User: The target is molybdenum cofactor biosynthesis protein MoaE from Nitriliruptoria.

Target sequence: MTSPATRGRGPVPARTHAALTSEPLSTDAAHRFCADPAAGAVVVFVGAVREQSEGRAVTGLSYEAYVELANAQLVRLAEELALRDGITAVWMEHRVGSLGVEEPSVVVGVSAAHRPEAFAAAREGIDRLKAEVPIWKQEHWADGDAHWPGTT

Starting minibinder: MLRVEGNRIYVDDVVFELTPEERKHPEGQKMYAFARQVADHIRGIGPDQKRRMAAEFRRIADNLDAAHRELVRRIAELLEAEAAASQ

The predicted pose of the binder on its target:
């Protein structure tokens, strides 16, 4: 016969939040969501539009996505990260639509019992988001041209 | 039919294959991941969803570089043809 107290002291499932949004992203919201009495570390990664790309001045970005597919993939990624050992919460939001220089395009928050786990999951989260989630960006240069970063 | 086998993306009889250098780039890997995800996703959706997906892909394609644009446009055409065949 298992004790209710033993079961009640088991690990708390990690919490997840994942969304695409056309609204400005909030690092404070990510931090508040990830804060947890069991977490000794919170990592918040912010990707922002830079003033310069490939040696040219950038005035802004446009992000486009098949929203249904990209949202499903972002949710799955957050849930997978939440299964890593020691993780207490995962927050992933990505901006769609147009944004200006210095605006956050992506926020990844991870909380964990200890900092190595928080850093590792945050790093995996942003790397896999960029590699796997079907969101495309178009940089707008100061001379009025637009193109995809990393193309010839 | 959309399928990914090894380093090749097949959209019916058209083949897309990135060079080894392009495959190492994160954007190149994203193209393969995208194609696999679309191939898996479209097996479970009906003609109306395929039409919506194709319309979105066509809107996005004009903002992509030439190689990516061609892949996405061909996938949109495939989805439209499959949706029509289901009626």
């Amino acid at each position: 016969m298992t004790s209710p107290a033993t079961r009640g002291r088991g690990p708390v499932p990690a919490r997840t939040h994942a969304a695409l949004t056309s609204e400005p992203l909030s690092t404070d919201a990510a931090h508040r969501f990830c804060a947890d009495p069991a977490a000794g570390a919170v990592v918040v990664f912010v990707g922002a539009v830079r003033e310069q790309s490939e040696g040219r001045a950038v005035t802004g970005l446009s992000y486009e996505a098949y929203v249904e597919l990209a949202n499903a993939q972002l949710v799955r990624l957050a849930e997978e990260l939440a299964l890593r050992d020691g993780i207490t919460a995962v927050w992933m939001e990505h901006r769609v639509g147009s944004l200006g220089v210095e605006e956050p395009s992506v926020v990844v928050g991870v909380s964990a019992a200890h900092r190595p786990e928080a850093f590792a999951a945050a790093r995996e989260g942003i790397d896999r988001l960029k590699a796997e989630v079907p969101i495309w960006k178009q940089e707008h240069w100061a001379d009025g041209d637009a193109h995809w970063p990393g193309t010839t | 039919m959309l399928r990914v086998e090894g380093n090749r993306i097949y959209v019916d009889d058209v083949v897309f294959e990135l060079t080894p250098e392009e495959r190492k780039h994160p954007e190149g890997q994203k193209m393969y991941a995208f194609a696999r995800q679309v191939a898996d996703h479209i097996r479970g959706i009906g003609p109306d969803q395929k039409r919506r997906m194709a319309a979105e892909f066509r809107r996005i394609a004009d903002n992509l570089d030439a190689a990516h644009r061609e892949l996405v446009r061909r996938i949109a055409e495939l989805l439209e043809a499959e949706a029509a065949a289901s009626q």

Advisor: All structures and binding effects here are predictions, not measurements, and may be mistaken.

User: Where does a binder with K30I, M53L, E56N and I60A land relative to the start, our first reference?

Advisor: Below it, as predicted. In the reference, binder Lys30 touches target Pro134 and hydrogen-bonds to the Ile135 backbone. Binder Met53 and Glu56 rest on target Tyr66, and binder Ile60 meets target Glu64, Ala65 and Trp136. The variant has no reliable pose, and no single swap can be blamed.

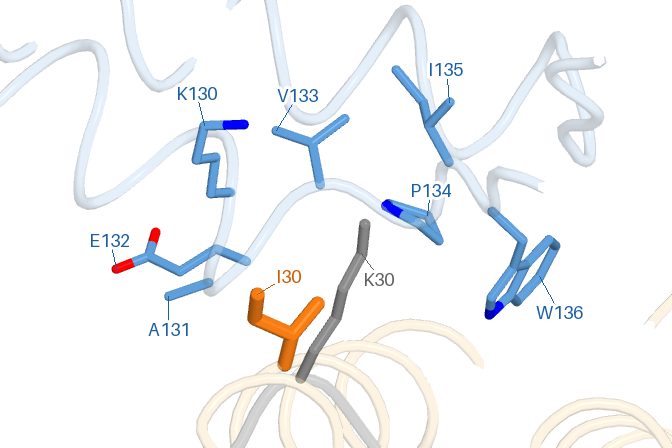
K30I overlaid on the reference pose near target Pro134 and Ile135, with the old side chain gray, the new orange and target residues blue. Each close-up shows one of several predicted models, with close polar atoms joined by dashes; only those that persist from model to model count as bonds in the text.

User: Do K30R, F34Y, E56L and N63D cost us any binding?

Advisor: Yes, predicted binding drops. Binder Phe34 normally sits against target Leu69, Pro134 and Trp136, while binder Asn63 hydrogen-bonds to target Glu64. Adding a hydroxyl at the first site or a negative charge at the second might hurt, but the swaps come together and their placement is uncertain.

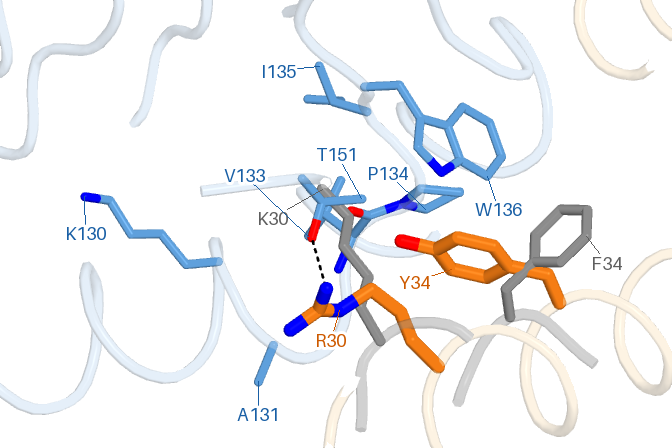
F34Y and K30R near target Pro134, Ile135 and Trp136.

User: Is the Q37F variant a weaker or stronger partner?

Advisor: Weaker, the prediction suggests. Gln37, on binder helix 2, touches target Gln73 and hydrogen-bonds to the Glu132 backbone. The new contacts are unclear, but a phenyl ring cannot supply that bond.

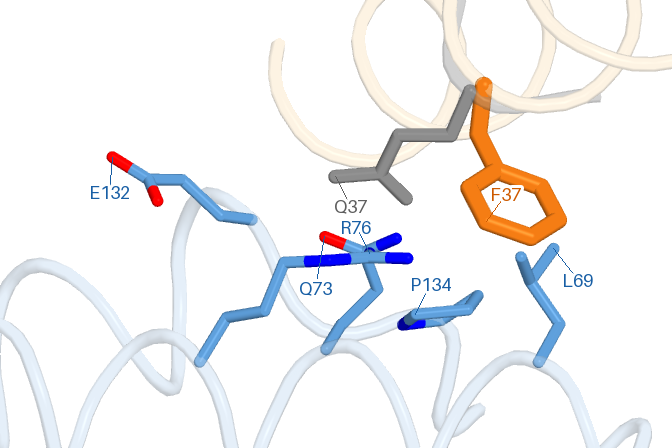
Q37F overlaid on the reference pose near target Gln73 and Glu132.

User: After K30E, E56K, F57L and I60A, how well does it bind?

Advisor: Less well than before, by prediction. This round reverses two charges, removes the binder's Phe57 ring from target Tyr66 and shortens binder Ile60. Any of these could matter, and no dependable pose emerges.

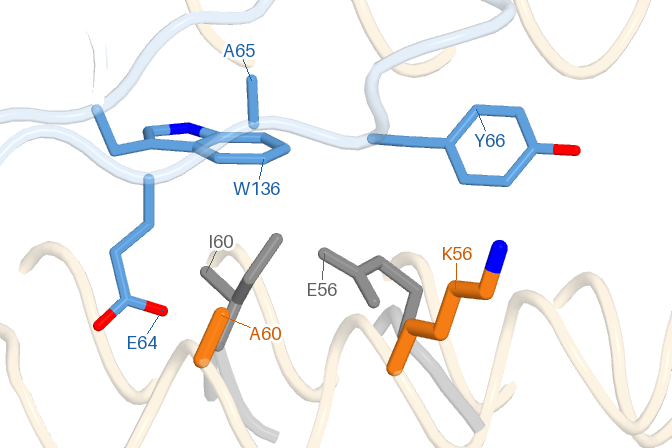
E56K and I60A overlaid on the reference pose near target Glu64, Ala65 and Tyr66.

User: Does N63D alone reduce affinity?

Advisor: Yes, computed affinity decreases. Asn63, on binder helix 3, bonds to target Glu64 and touches Gln138. The variant cannot be placed reliably, but aspartate lacks the amide's hydrogen-bond donor and probably repels that glutamate.

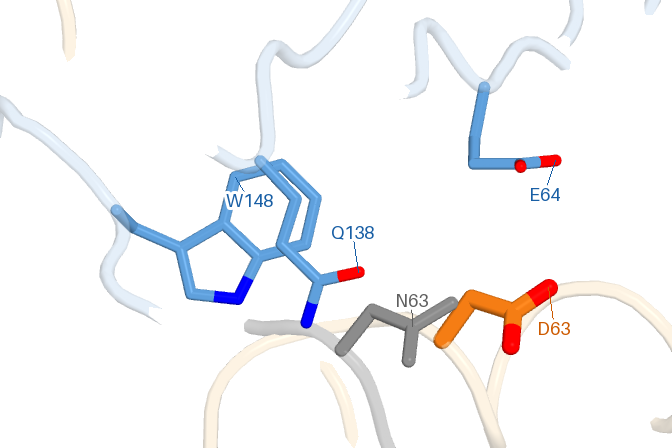
N63D near target Glu64 and Gln138.

User: Where does K30M land relative to the reference?

Advisor: Below it in predicted binding. Its pose is unresolved, but methionine keeps a long side chain while losing the amino group, suggesting that lysine's bond to the target's Ile135 backbone matters.

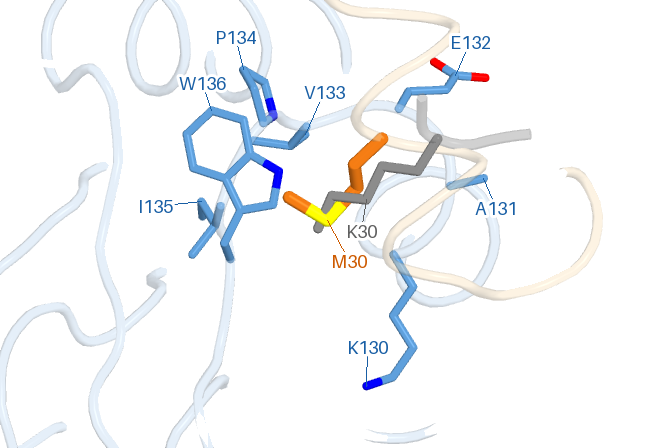
K30M overlaid on the reference pose near target Pro134 and Ile135.

User: Does L64P cost us anything?

Advisor: Yes, a loss of binding is expected. Leu64, in a binder loop, leans against target Trp136. Proline may shorten that reach or distort the loop, though there is no trustworthy pose to check. The start remains the reference.

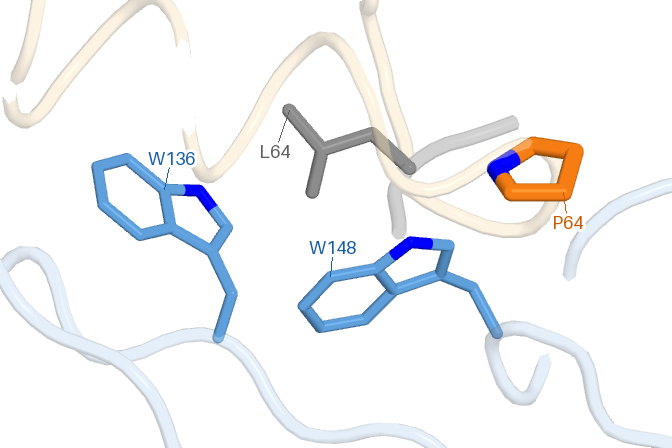
L64P overlaid on the reference pose near target Trp136 and Trp148.

User: Do D13R, H41W, D65E and E77A make a weaker or stronger partner?

Advisor: Stronger in the prediction, so all four enter the reference. Binder His41 touches only target Leu69, whereas tryptophan spans Glu68, Leu69 and Ala72. Binder His68 also gains a hydrogen bond to target Trp136, and binder Val72 settles against that ring. The other three new side chains make no lasting target contact. Broader coverage of the target helix is a plausible cause, but H41W is not tested alone.

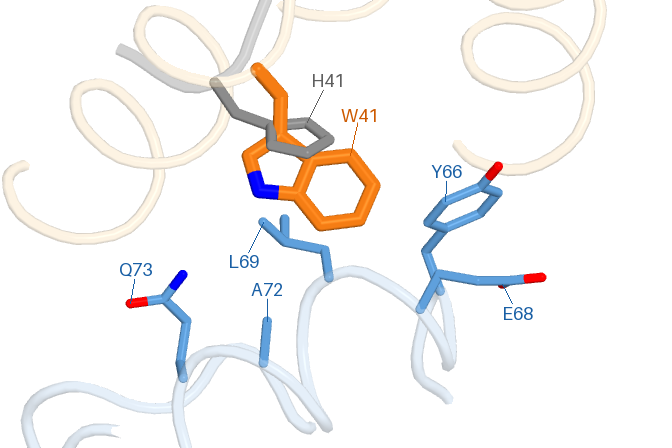
H41W near target Glu68, Leu69 and Ala72.

User: After H68P, how well does it bind?

Advisor: Better than before, as modelled, and the swap is kept. Pro68, on binder helix 4, still lies against target Trp136 but loses histidine's hydrogen bond. Binder Lys30 gains contact with that ring while binder Ile60 loses it. Proline may steady the start of the helix; the contacts alone do not explain the gain.

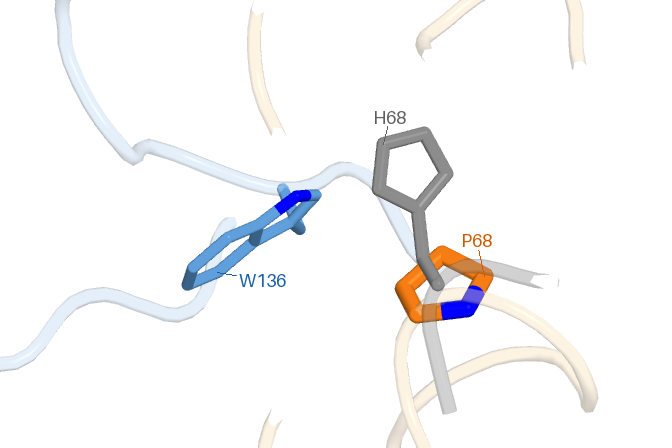
H68P beside target Trp136.

User: Do K30I, A33E, M53Q and N63K reduce affinity?

Advisor: Yes, predicted affinity falls sharply. The swaps replace the binder's hydrogen-bonding Lys30 and Asn63, put an acid where binder Ala33 meets target Glu132, and make a neighbor of target Tyr66 more polar. No clear pose results, and their effects cannot be separated.

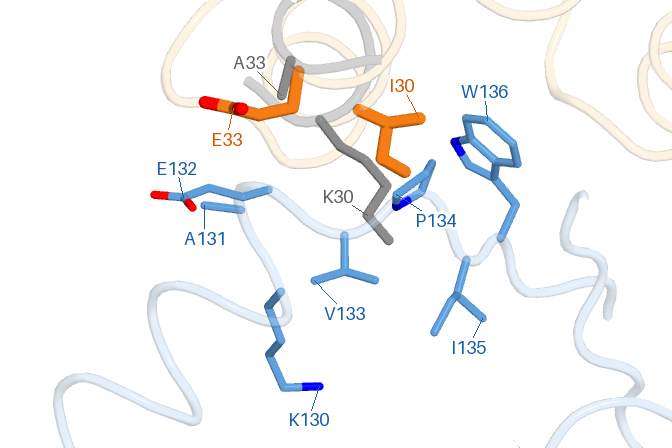
K30I and A33E overlaid on the reference pose near target Glu132, Pro134 and Ile135.

User: Where does Q37M land against the reference?

Advisor: It is predicted to fall below. Methionine still touches target Gln73 and trades Leu69 for Pro134, but loses the bond to the Glu132 backbone. As with phenylalanine, a nonpolar side chain seems a poor substitute.

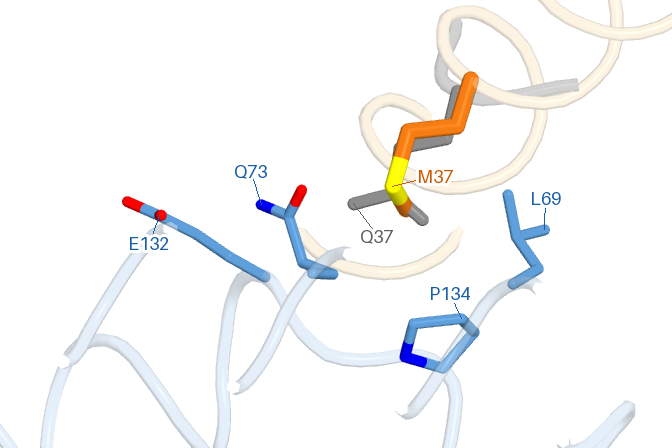
Q37M near target Gln73, Glu132 and Pro134.

User: Does M53T cost any binding?

Advisor: Yes, modelled binding weakens. Threonine, on binder helix 3, keeps contact with target Tyr66, but binder Trp41 moves onto that ring, leaving target Glu68, Leu69 and Ala72. The longer methionine may help hold the tryptophan against the target helix.

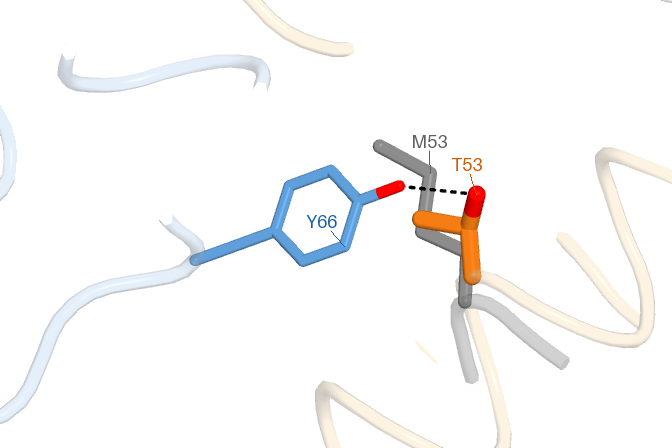
M53T beside target Tyr66.

User: Is the F34K variant a weaker or stronger partner?

Advisor: Far weaker, according to the prediction. Binder Phe34 fills the nonpolar patch formed by target Leu69, Pro134 and Trp136. The lysine variant finds no convincing pose, plausibly because burying a charge there is costly.

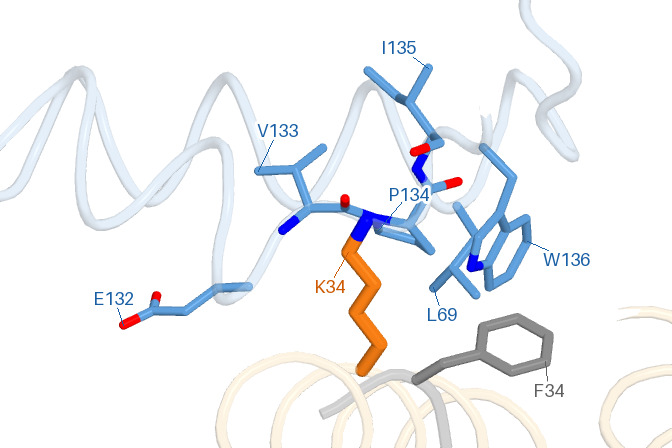
F34K overlaid on the reference pose near target Leu69, Pro134 and Trp136.

User: How well does it bind after V38L?

Advisor: Much less well, as computed. Both side chains, on binder helix 2, only graze target Leu69. Elsewhere, binder Gln29, Gln37 and Pro68 lose target Ala131, Leu69 and Trp136, respectively, although binder Lys30 gains target Ala131 and binder Gln37 bonds to target Gln73. The extra bulk may nudge the helix out of position.

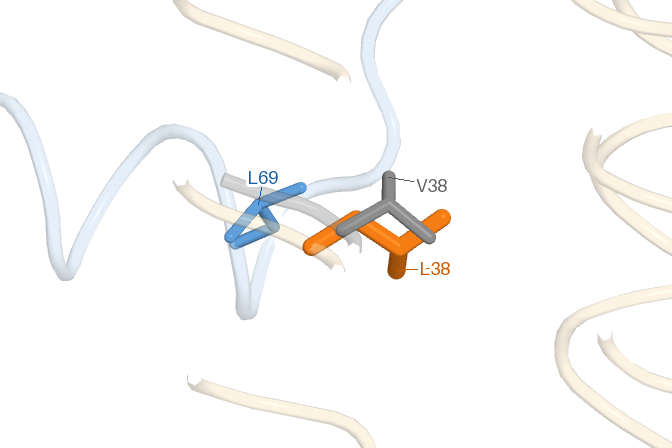
V38L near target Leu69.

User: Does V72L reduce affinity?

Advisor: No, predicted affinity increases, making this the reference. By this round, Val72 on binder helix 4 has no consistent target contact. Leucine reaches target Trp136, so its extra length may improve the packing.

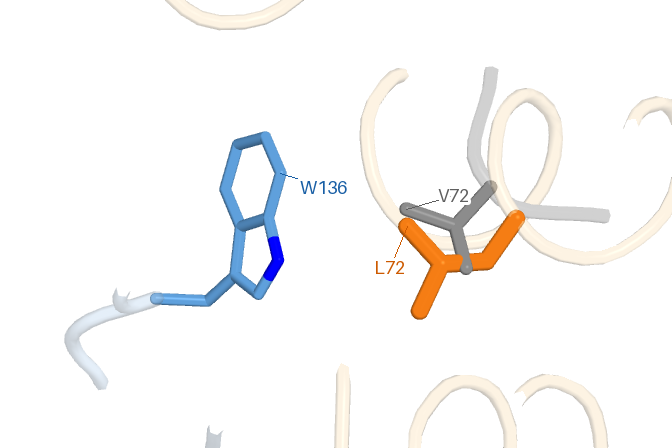
V72L beside target Trp136.

User: Where does H25S land relative to that reference?

Advisor: Above it in the prediction, so it carries forward. His25, in a binder loop, only brushes target Trp148, and serine has no stable contact. Binder Pro26 now meets target Lys130, while binder Leu72 loses target Trp136. The loop may settle differently, but the cause is unclear.

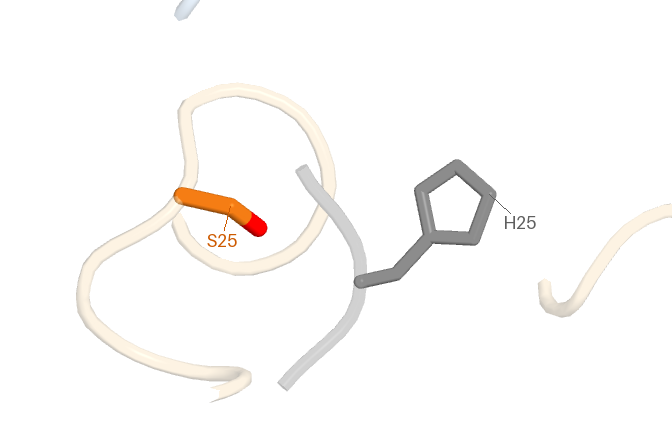
H25S with the old binder overlaid on the new pose and no target residue near enough to draw.

User: Does Q37H cost us anything?

Advisor: Yes, a large loss of binding is predicted. Histidine still touches target Leu69 and Gln73, but hydrogen-bonds to Gln73 instead of the Glu132 backbone. Other packing shifts, and binder Glu65 loses its backbone bond to target Gln138. Again, glutamine's particular hydrogen bond seems important.

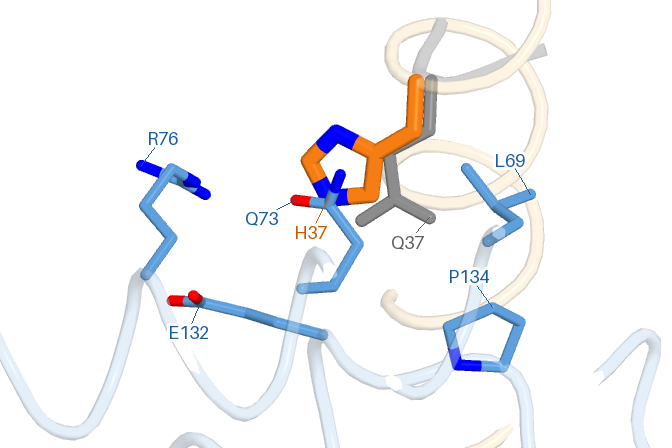
Q37H near target Leu69, Gln73 and Glu132.

User: Which design is best overall?

Advisor: The one carrying D13R, H25S, H41W, D65E, H68P, V72L and E77A. It is predicted to bind far better than the start, with a confidently modelled interface.

Its sequence: MLRVEGNRIYVDRVVFELTPEERKSPEGQKMYAFARQVADWIRGIGPDQKRRMAAEFRRIADNLEAAPRELLRRIAALLEAEAAASQ

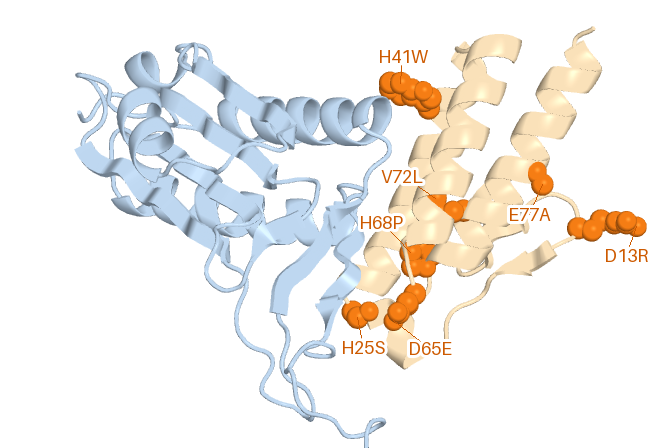
The final complex, with the target pale blue, the binder pale orange and side chains that differ from the start as orange spheres.

User: What does this target want from a binder?

Advisor: The predictions favor nonpolar packing held in place by specific hydrogen bonds. On binder helix 2, that means aromatic Phe34 against target Leu69, Pro134 and Trp136, probably helped by a broad Trp41 on the target helix. Binder Lys30 and Gln37 supply hydrogen bonds to the target backbone at Ile135 and Glu132.

On binder helix 3, they favor a long Met53, alongside Phe57 and Ile60, at target Tyr66, and the neutral amide of binder Asn63 at target Glu64. Nonpolar binder Leu64 and Pro68 cover target Trp136, while binder Ser25 and Leu72 are favored without lasting contacts of their own.

The predictions argue against a charge at binder position 34, an acid at 63, threonine at 53, extra bulk at 38, proline at 64, and giving up the hydrogen bonds from 30 and 37.